# Designing a minibinder for heterodisulfide reductase subunit A-like protein

The target is a bacterial heterodisulfide reductase subunit A-like protein, possibly a single domain of it. Its binding site spans a strand, nearby helices and loops, and offers exposed backbone alongside aromatic and charged side chains.

Target sequence: MAEQTLPRFIQCMCRGDCPGFTQLNVWSLVNYVRNELDVEYTIVHPQLCVDDGDRFWQDLAKPGLTYVVGGCDPKMQRKMYKDAMAAVGADFDQQVVALDLRNMPTEEAMQKVAAALEKLSSSTS

Starting binder, 66 residues: NPNIYRLNDSIIIRPGDLPSEEEIEEMIRELKELVEEARRQGSSLVKGLEFLLSQAEAFLREARAQ

Backbone model:
């Protein structure tokens, strides 16, 4: 029997070299996601690419769950997060839908997250 | 069910209703505490937390304008 698990939404604000989040309001985005879309939880993290990001994945990541991660370039996300996830038996390539949400207004980011979540729900058949 | 939770140095927000002004104000207070603690610890997250706080203040202003 397949148990339906809801994806989780995680938004990184990437404070490093990328000021790409000046056009959106993260709180407006996550409140849209948590109220209008089907997710288990939303998380805002100020910068996942530093040591706290490794601890975040070590505390949070579990095999078999799906994470939609809004942040920077998906190839950079993979590079920075895959080893921390692997350390706890999770797998970035299987479990993460990475979205580049830089350089766009809040409404556009909302639409991109909604589209990703719709794809996940429609792929179960 | 609060809008914002602290897990180690991370922030978790659970699904729920749109926050009231009072809940946004509480979130801002919690973010200010996180910024202050991050400053005391010399955390690399200070700039990111300050950005999140400034966005929460903008969010509150928008909620009040409705």
């Amino acid at each position: 029997m397949a148990e339906q698990t809801l994806p989780r939404f995680i938004q990184c604000m990437c404070r490093g070299d990328c000021p790409g989040f000046t056009q959106l309001n993260v709180w407006s985005l996550v409140n849209y996601v948590r109220n209008e879309l089907d997710v288990e939880y939303t998380i805002v993290h100020p910068q996942l690419c530093v040591d706290d990001g490794d601890r975040f994945w070590q505390d949070l990541a579990k095999p078999g769950l799906t994470y939609v991660v809004g942040g920077c370039d998906p190839k950079m996300q993979r590079k920075m997060y895959k080893d921390a996830m692997a350390a706890v038996g999770a797998d970035f390539d299987q479990q993460v839908v990475a979205l580049d949400l830089r350089n766009m207004p809040t409404e556009e980011a909302m639409q991109k997250v909604a589209a990703a979540l719709e794809k996940l729900s429609s792929s179960t058949s | 069910n609060p809008n914002i939770y602290r897990l180690n140095d991370s922030i978790i927000i659970r699904p729920g209703d749109l926050p009231s002004e009072e809940e946004i104000e509480e979130m801002i207070r919690e973010l200010k505490e996180l910024v202050e603690e991050a400053r005391r610890q010399g955390s690399s997250l200070v700039k990111g937390l300050e950005f999140l706080l400034s966005q929460a203040e903008a969010f509150l202003r928008e909620a009040r304008a409705q």

None of these binders has been made or assayed, so all structures and outcomes are computed predictions. Each mutant is compared with the parent sequence, the best design up to that point. Edits are always to the binder, and the target's residues are marked as such.

## The binder's helices and connecting loops

Problem: What do I11L, L52I and Q55I do together? I11 pairs its backbone with target V44 and touches target W27. L52 nestles among target M13, W27, V44 and P46, while Q55 hydrogen-bonds with target L24, N25 and V26.

Solution: The mutant scores below the parent sequence and cannot be placed reliably on the target. Isoleucine lacks glutamine's hydrogen-bonding amide, a plausible cost, though either reshaped hydrophobic side chain could also contribute.

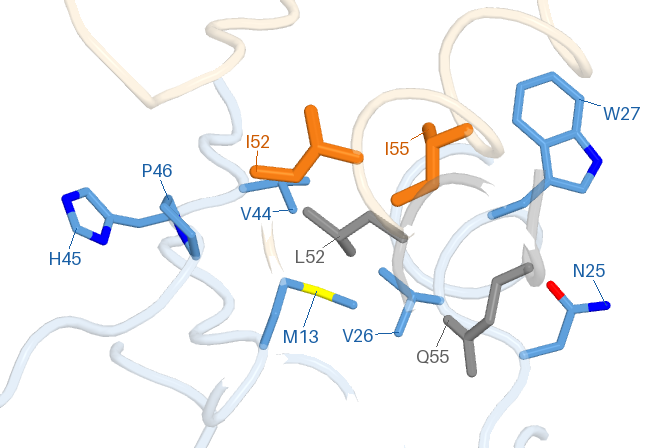
L52I and Q55I near target M13, N25, W27 and V44, with old side chains gray, new ones orange and target residues blue. In every panel, a dashed line is a polar contact in that particular model; the text follows the consensus of the predictions, so the two can differ.

Problem: Binder G16 grazes target R34 and N35, and L31 rests against target W27. How does G16R with L31N fare?

Solution: The pair is expected to hurt, and its binding geometry is uncertain. Arginine may be repelled by target R34, and asparagine offers the tryptophan less hydrophobic surface.

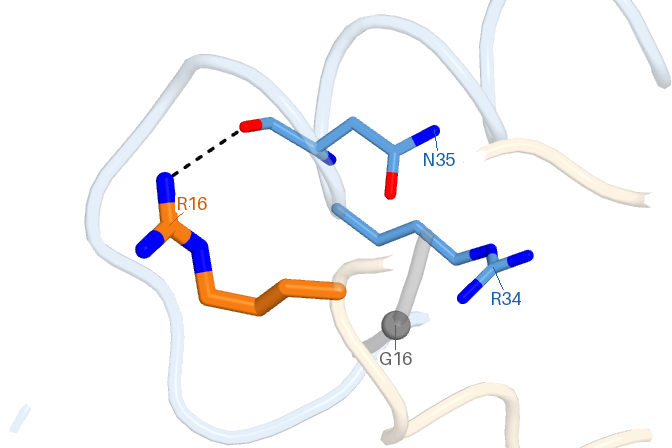
G16R beside target R34 and N35.

Problem: What follows from D9E and L45V? D9 forms a salt bridge with target R55 but lies near the like-charged target D52. L45 leans on target P46 and D52.

Solution: This mutant ranks below the parent sequence, with no dependable docking. Glutamate keeps the possible charge conflict, while valine may be too short to replace leucine.

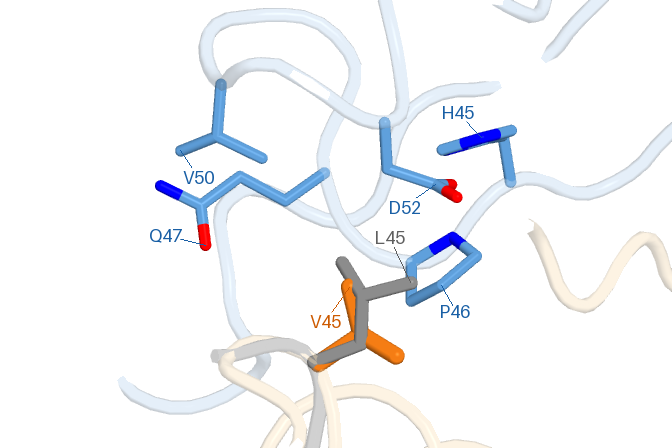
L45V near target H45, P46 and D52.

Problem: R14 hydrogen-bonds to target R34 through the backbone, and L31 contacts target W27. What happens with R14Q and L31N?

Solution: The score falls and the placement is unclear. A backbone bond need not depend on arginine, so suspicion leans toward the polar residue at 31, although neither edit is tested alone.

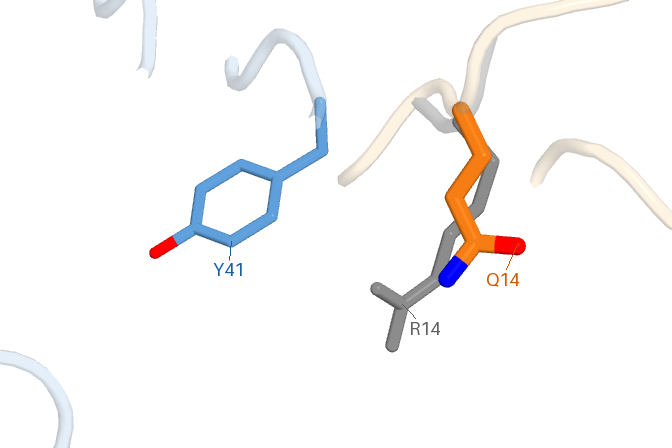
R14Q beside target Y41.

Problem: How do D9E, L18F and L45A compare with the parent sequence? D9 sits by target D52 and R55, L18 against target N35, and L45 against target P46 and D52.

Solution: They score below it, and no trustworthy complex emerges. Alanine probably gives up packing against the proline, but the longer acid and the bulky phenylalanine may matter too.

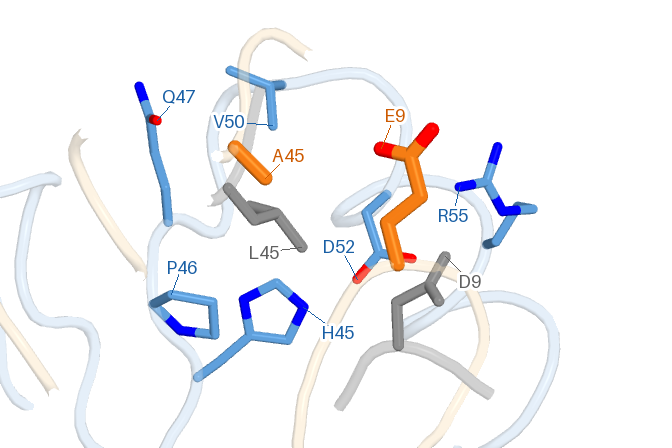
D9E and L45A near target P46, D52 and R55.

Problem: K47 brushes target R15, L49 touches target P46, and F59 lies against target W27 and S28. What is the effect of K47L, L49R and F59M?

Solution: Together they are expected to hurt, leaving the binder's position unresolved. Likely costs are a charge in place of a hydrophobic contact and the loss of an aromatic ring beside the tryptophan.

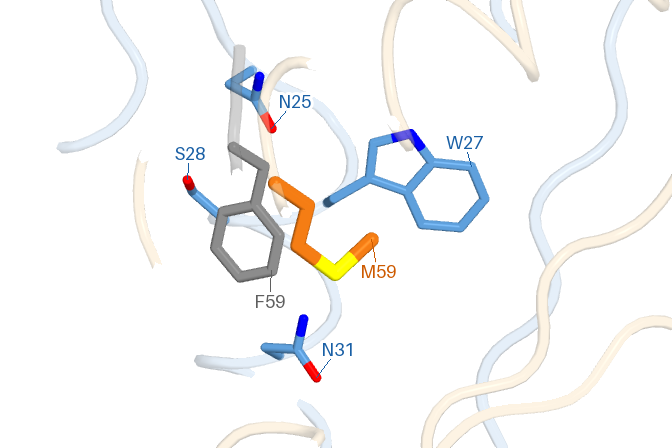
F59M near target W27 and S28, with the mutant overlaid on the earlier design's pose.

## The paired strand and its surroundings

Problem: What about I12V with F51W? I12 meets target I43, and F51 sits against target M13 and F21.

Solution: Although both edits are conservative, the mutant scores lower and its docking is doubtful. Valine may leave a gap, or tryptophan may crowd a space that suits phenylalanine.

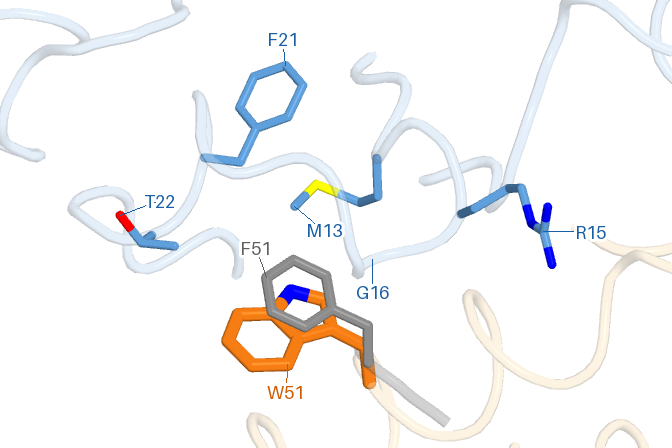
F51W near target M13, G16 and F21.

Problem: I11 contacts target W27 and V44, I12 touches target I43, and Q55 bonds to target residues 24 to 26. Where do I11L, I12M and Q55I leave the design?

Solution: It drops below the parent sequence, without a credible placement. Isoleucine's branching near the backbone favors strands, so replacing both strand isoleucines may loosen the pairing. Q55's side-chain hydrogen bonds are forfeited too.

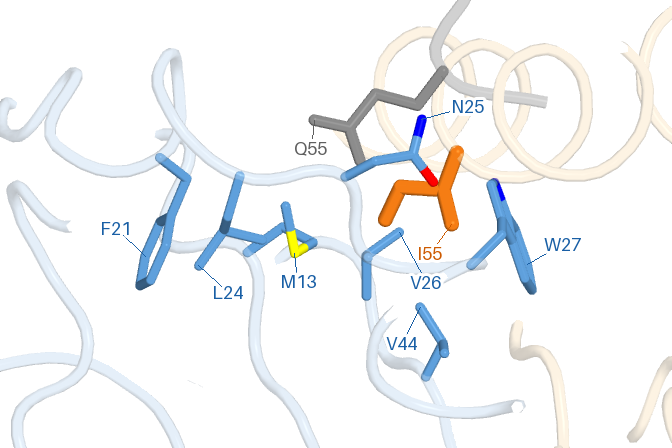
Q55I near target L24, N25 and V26, with the mutant overlaid on the earlier design's pose.

Problem: What comes of I13L and L31Y? I13 pairs with the backbone of target T42 and touches target W27 and R34. L31 also meets that tryptophan.

Solution: These edits are expected to hurt, and the arrangement of the complex is uncertain. Both alter the shape presented to target W27, which may need a close fit.

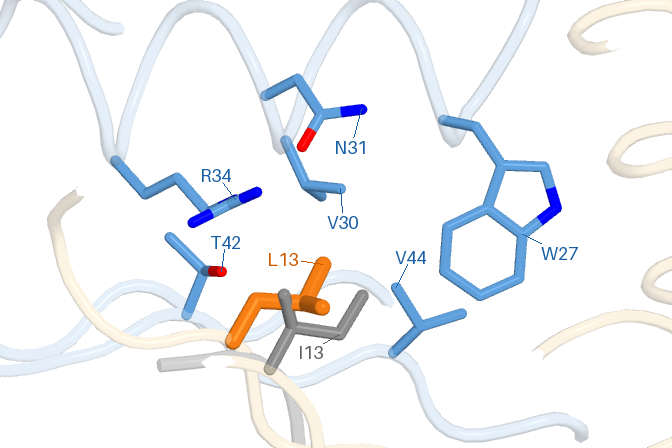
I13L among target W27, R34 and T42.

Problem: N8 hydrogen-bonds to target D59, and L31 borders target W27. How does the binder respond to N8R and L31I?

Solution: It scores below the parent sequence. R8 makes a salt bridge with target D59 but also presses against the positive target R55, which may cancel the benefit. I31 still reaches target W27. Elsewhere, target Y41 trades binder P15 for I12, and binder F59 loses touch with target S28.

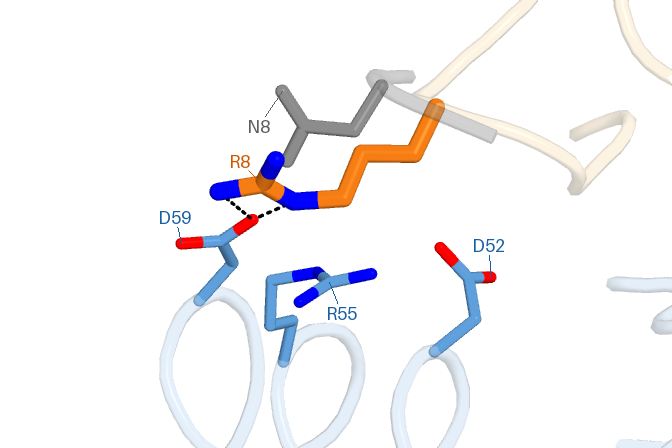
N8R near target D52, R55 and D59.

Problem: F51 contacts target M13 and F21, A58 skims target N25, and F59 meets target W27 and S28. What do F51L, A58Y and F59Y bring?

Solution: They bring a lower score and an ill-defined complex. Leucine may underfill the space at 51, while the tyrosines add bulk and hydroxyl groups that may not be accommodated.

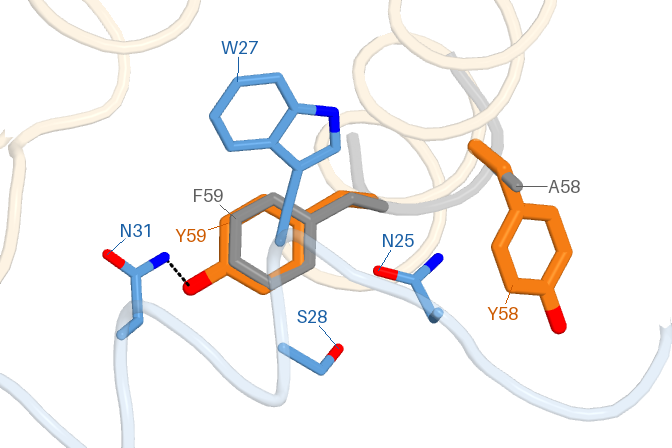
F59Y and A58Y near target N25, W27 and S28.

Problem: What is predicted for G48W with Q55Y? G48 lies just within reach of target R15 and P46, and Q55 hydrogen-bonds with target L24, N25 and V26.

Solution: The mutant scores far below the parent sequence, and no reliable binding mode appears. Glycine may let the helix approach closely where tryptophan would collide. Tyrosine, like isoleucine, cannot reproduce glutamine's amide bonding.

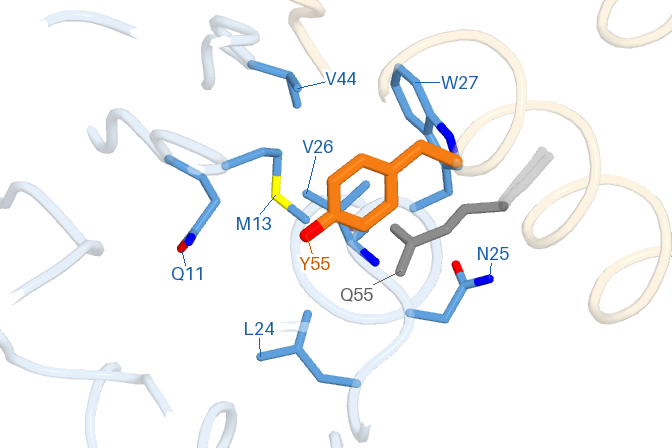
Q55Y near target L24, N25, V26 and W27, with the mutant overlaid on the earlier design's pose.

Problem: I12 rests on target I43, R14 makes a backbone hydrogen bond to target R34, and A56 adjoins target W27. How do I12E, R14H and A56P turn out?

Solution: The combination is expected to hurt, and its placement remains unsettled. Glutamate puts a charge against a hydrophobic neighbor, and proline tends to break helices. Either could account for the decline.

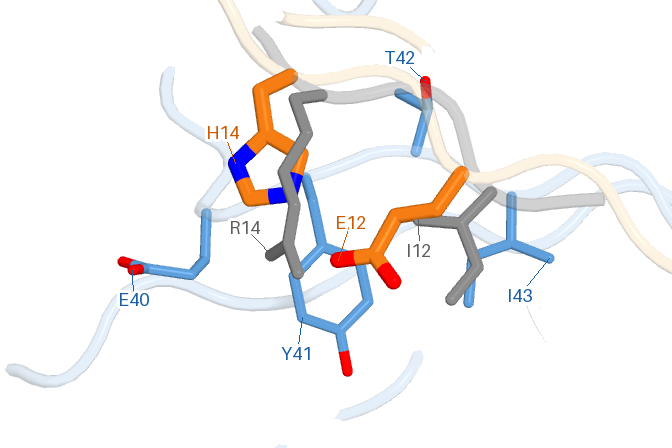
R14H and I12E along target E40, Y41, T42 and I43.

Problem: What results from D9E, L31K and S44A? D9 lies by target D52 and R55, L31 touches target W27, and S44 grazes target Q47 and V50.

Solution: The score falls far below that of the parent sequence, with the docking left in doubt. Lysine may bury a charge beside the tryptophan, adding to any cost of the other edits.

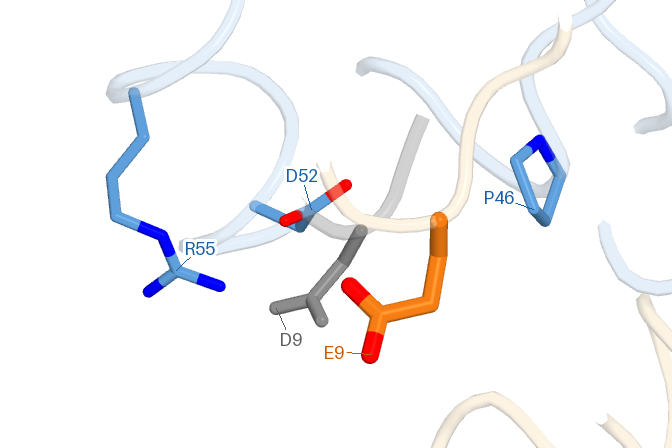
D9E near target P46, D52 and R55.

## The loops at either end of the paired strand

Problem: L18 lies against target N35, P19 against target N31, and M27 against target W27. What changes with L18P, P19M and M27I?

Solution: This mutant scores far above the parent sequence and takes its place. All three positions keep their partners, and M19 adds a backbone hydrogen bond to target N31. Binder G16 now bonds backbone to backbone with target R34, binder E23 forms a salt bridge with that arginine, and target Y41 touches binder I12 instead of P15.

Shifting the proline frees a backbone NH at 19 and may set the loop in a better shape. The edits arrive together, however, so none can take sole credit.

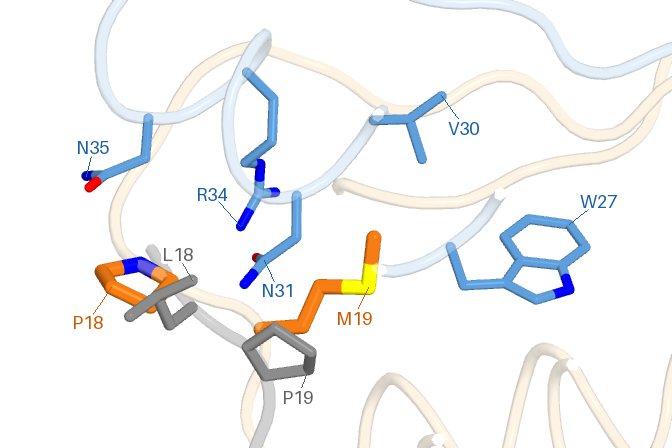
P19M and L18P near target V30, N31, R34 and N35.

Problem: How does the new parent sequence take R14E, P18V and L31F? R14 has a backbone bond to target R34, P18 contacts target N35, and L31 contacts target W27.

Solution: The edits are expected to hurt considerably. E14 keeps the backbone bond and F31 still meets target W27, but V18 only skims target N31, R34 and N35, and binder I11 loses the tryptophan. Removing proline may relax the loop, while phenylalanine may disturb the hydrophobic cluster.

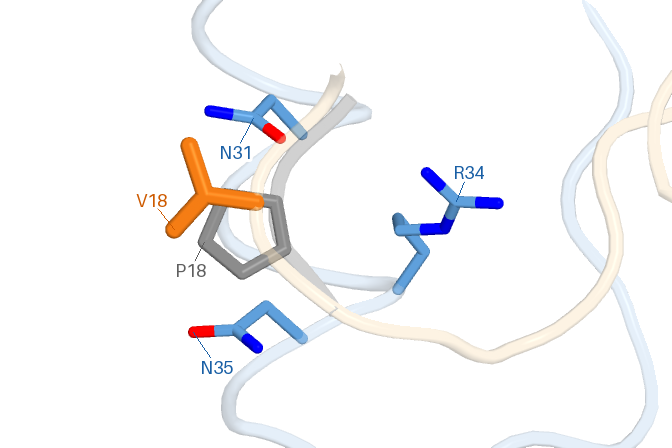
P18V near target N31, R34 and N35.

Problem: L7 makes only slight contact with target L60, and D9 sits against the like-charged target D52. What do L7F and D9N do?

Solution: The pair scores above the parent sequence and is carried forward. F7 spreads across target F56, D59 and L60, and N9 hydrogen-bonds to target D52. The ring probably covers more hydrophobic surface, while the amide removes a repulsion that glutamate would preserve. Their separate contributions are unknown.

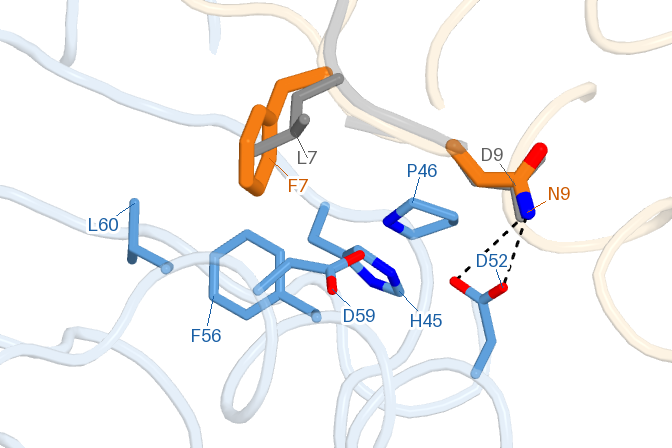
D9N and L7F near target D52, F56, D59 and L60.

Problem: N8 hydrogen-bonds to target D59, and D17 makes a backbone bond to target R34. What is the effect of N8H and D17P?

Solution: The mutant scores about level with the parent sequence, which is retained. Both bonds persist and H8 adds contact with target R55, but binder E23 loses its salt bridge to target R34. The gain and loss may offset each other.

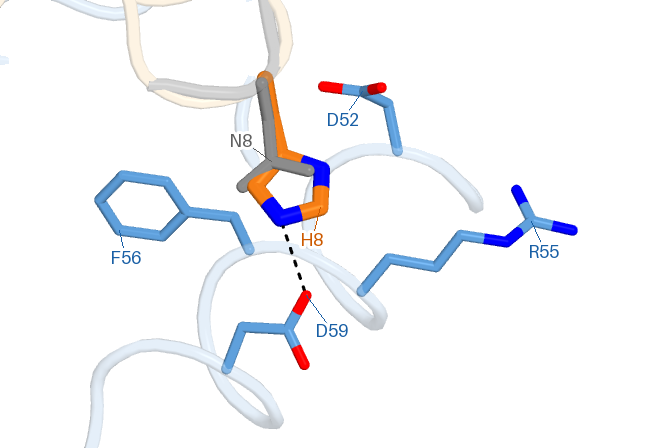
N8H near target D52, R55 and D59.

## The whole interface

The best design carries L7F, D9N, L18P, P19M and M27I. It scores far above the starting binder, and its interface is predicted with confidence.

Final sequence: NPNIYRFNNSIIIRPGDPMSEEEIEEIIRELKELVEEARRQGSSLVKGLEFLLSQAEAFLREARAQ

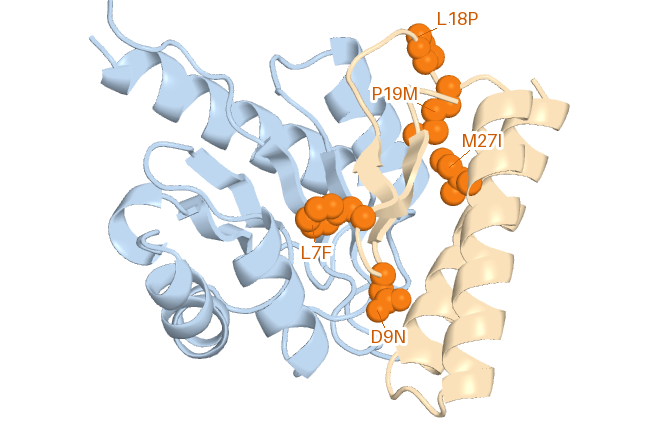
The final complex, with the target pale blue, the binder pale orange and side chains that differ from the start as orange spheres.

Because every mutant combines edits, preferences at single positions are inferences. The predictions favor a binder strand that pairs with target T42 and V44, with isoleucines at 11 to 13. They also favor a close hydrophobic fit around target W27, supplied by binder I11, I13, I27, L31, L52, A56 and F59. Binder F51 covers target M13 and F21, L45 and L49 flank target P46, and Q55 provides an amide for target residues 24 to 26.

The predicted gains come at either end of the strand. At one end, a loop with proline at 18 and methionine at 19 presents its backbone to target N31, R34 and N35, supported by binder E23. At the other, an aromatic ring at 7 covers target F56 and L60, and a neutral amide at 9 suits target D52.

The predictions argue against an acid at 9, polar or bulky replacements at 31, smaller residues at 45, loss of the amide at 55, and a large side chain at 48 or proline at 56 in the second helix.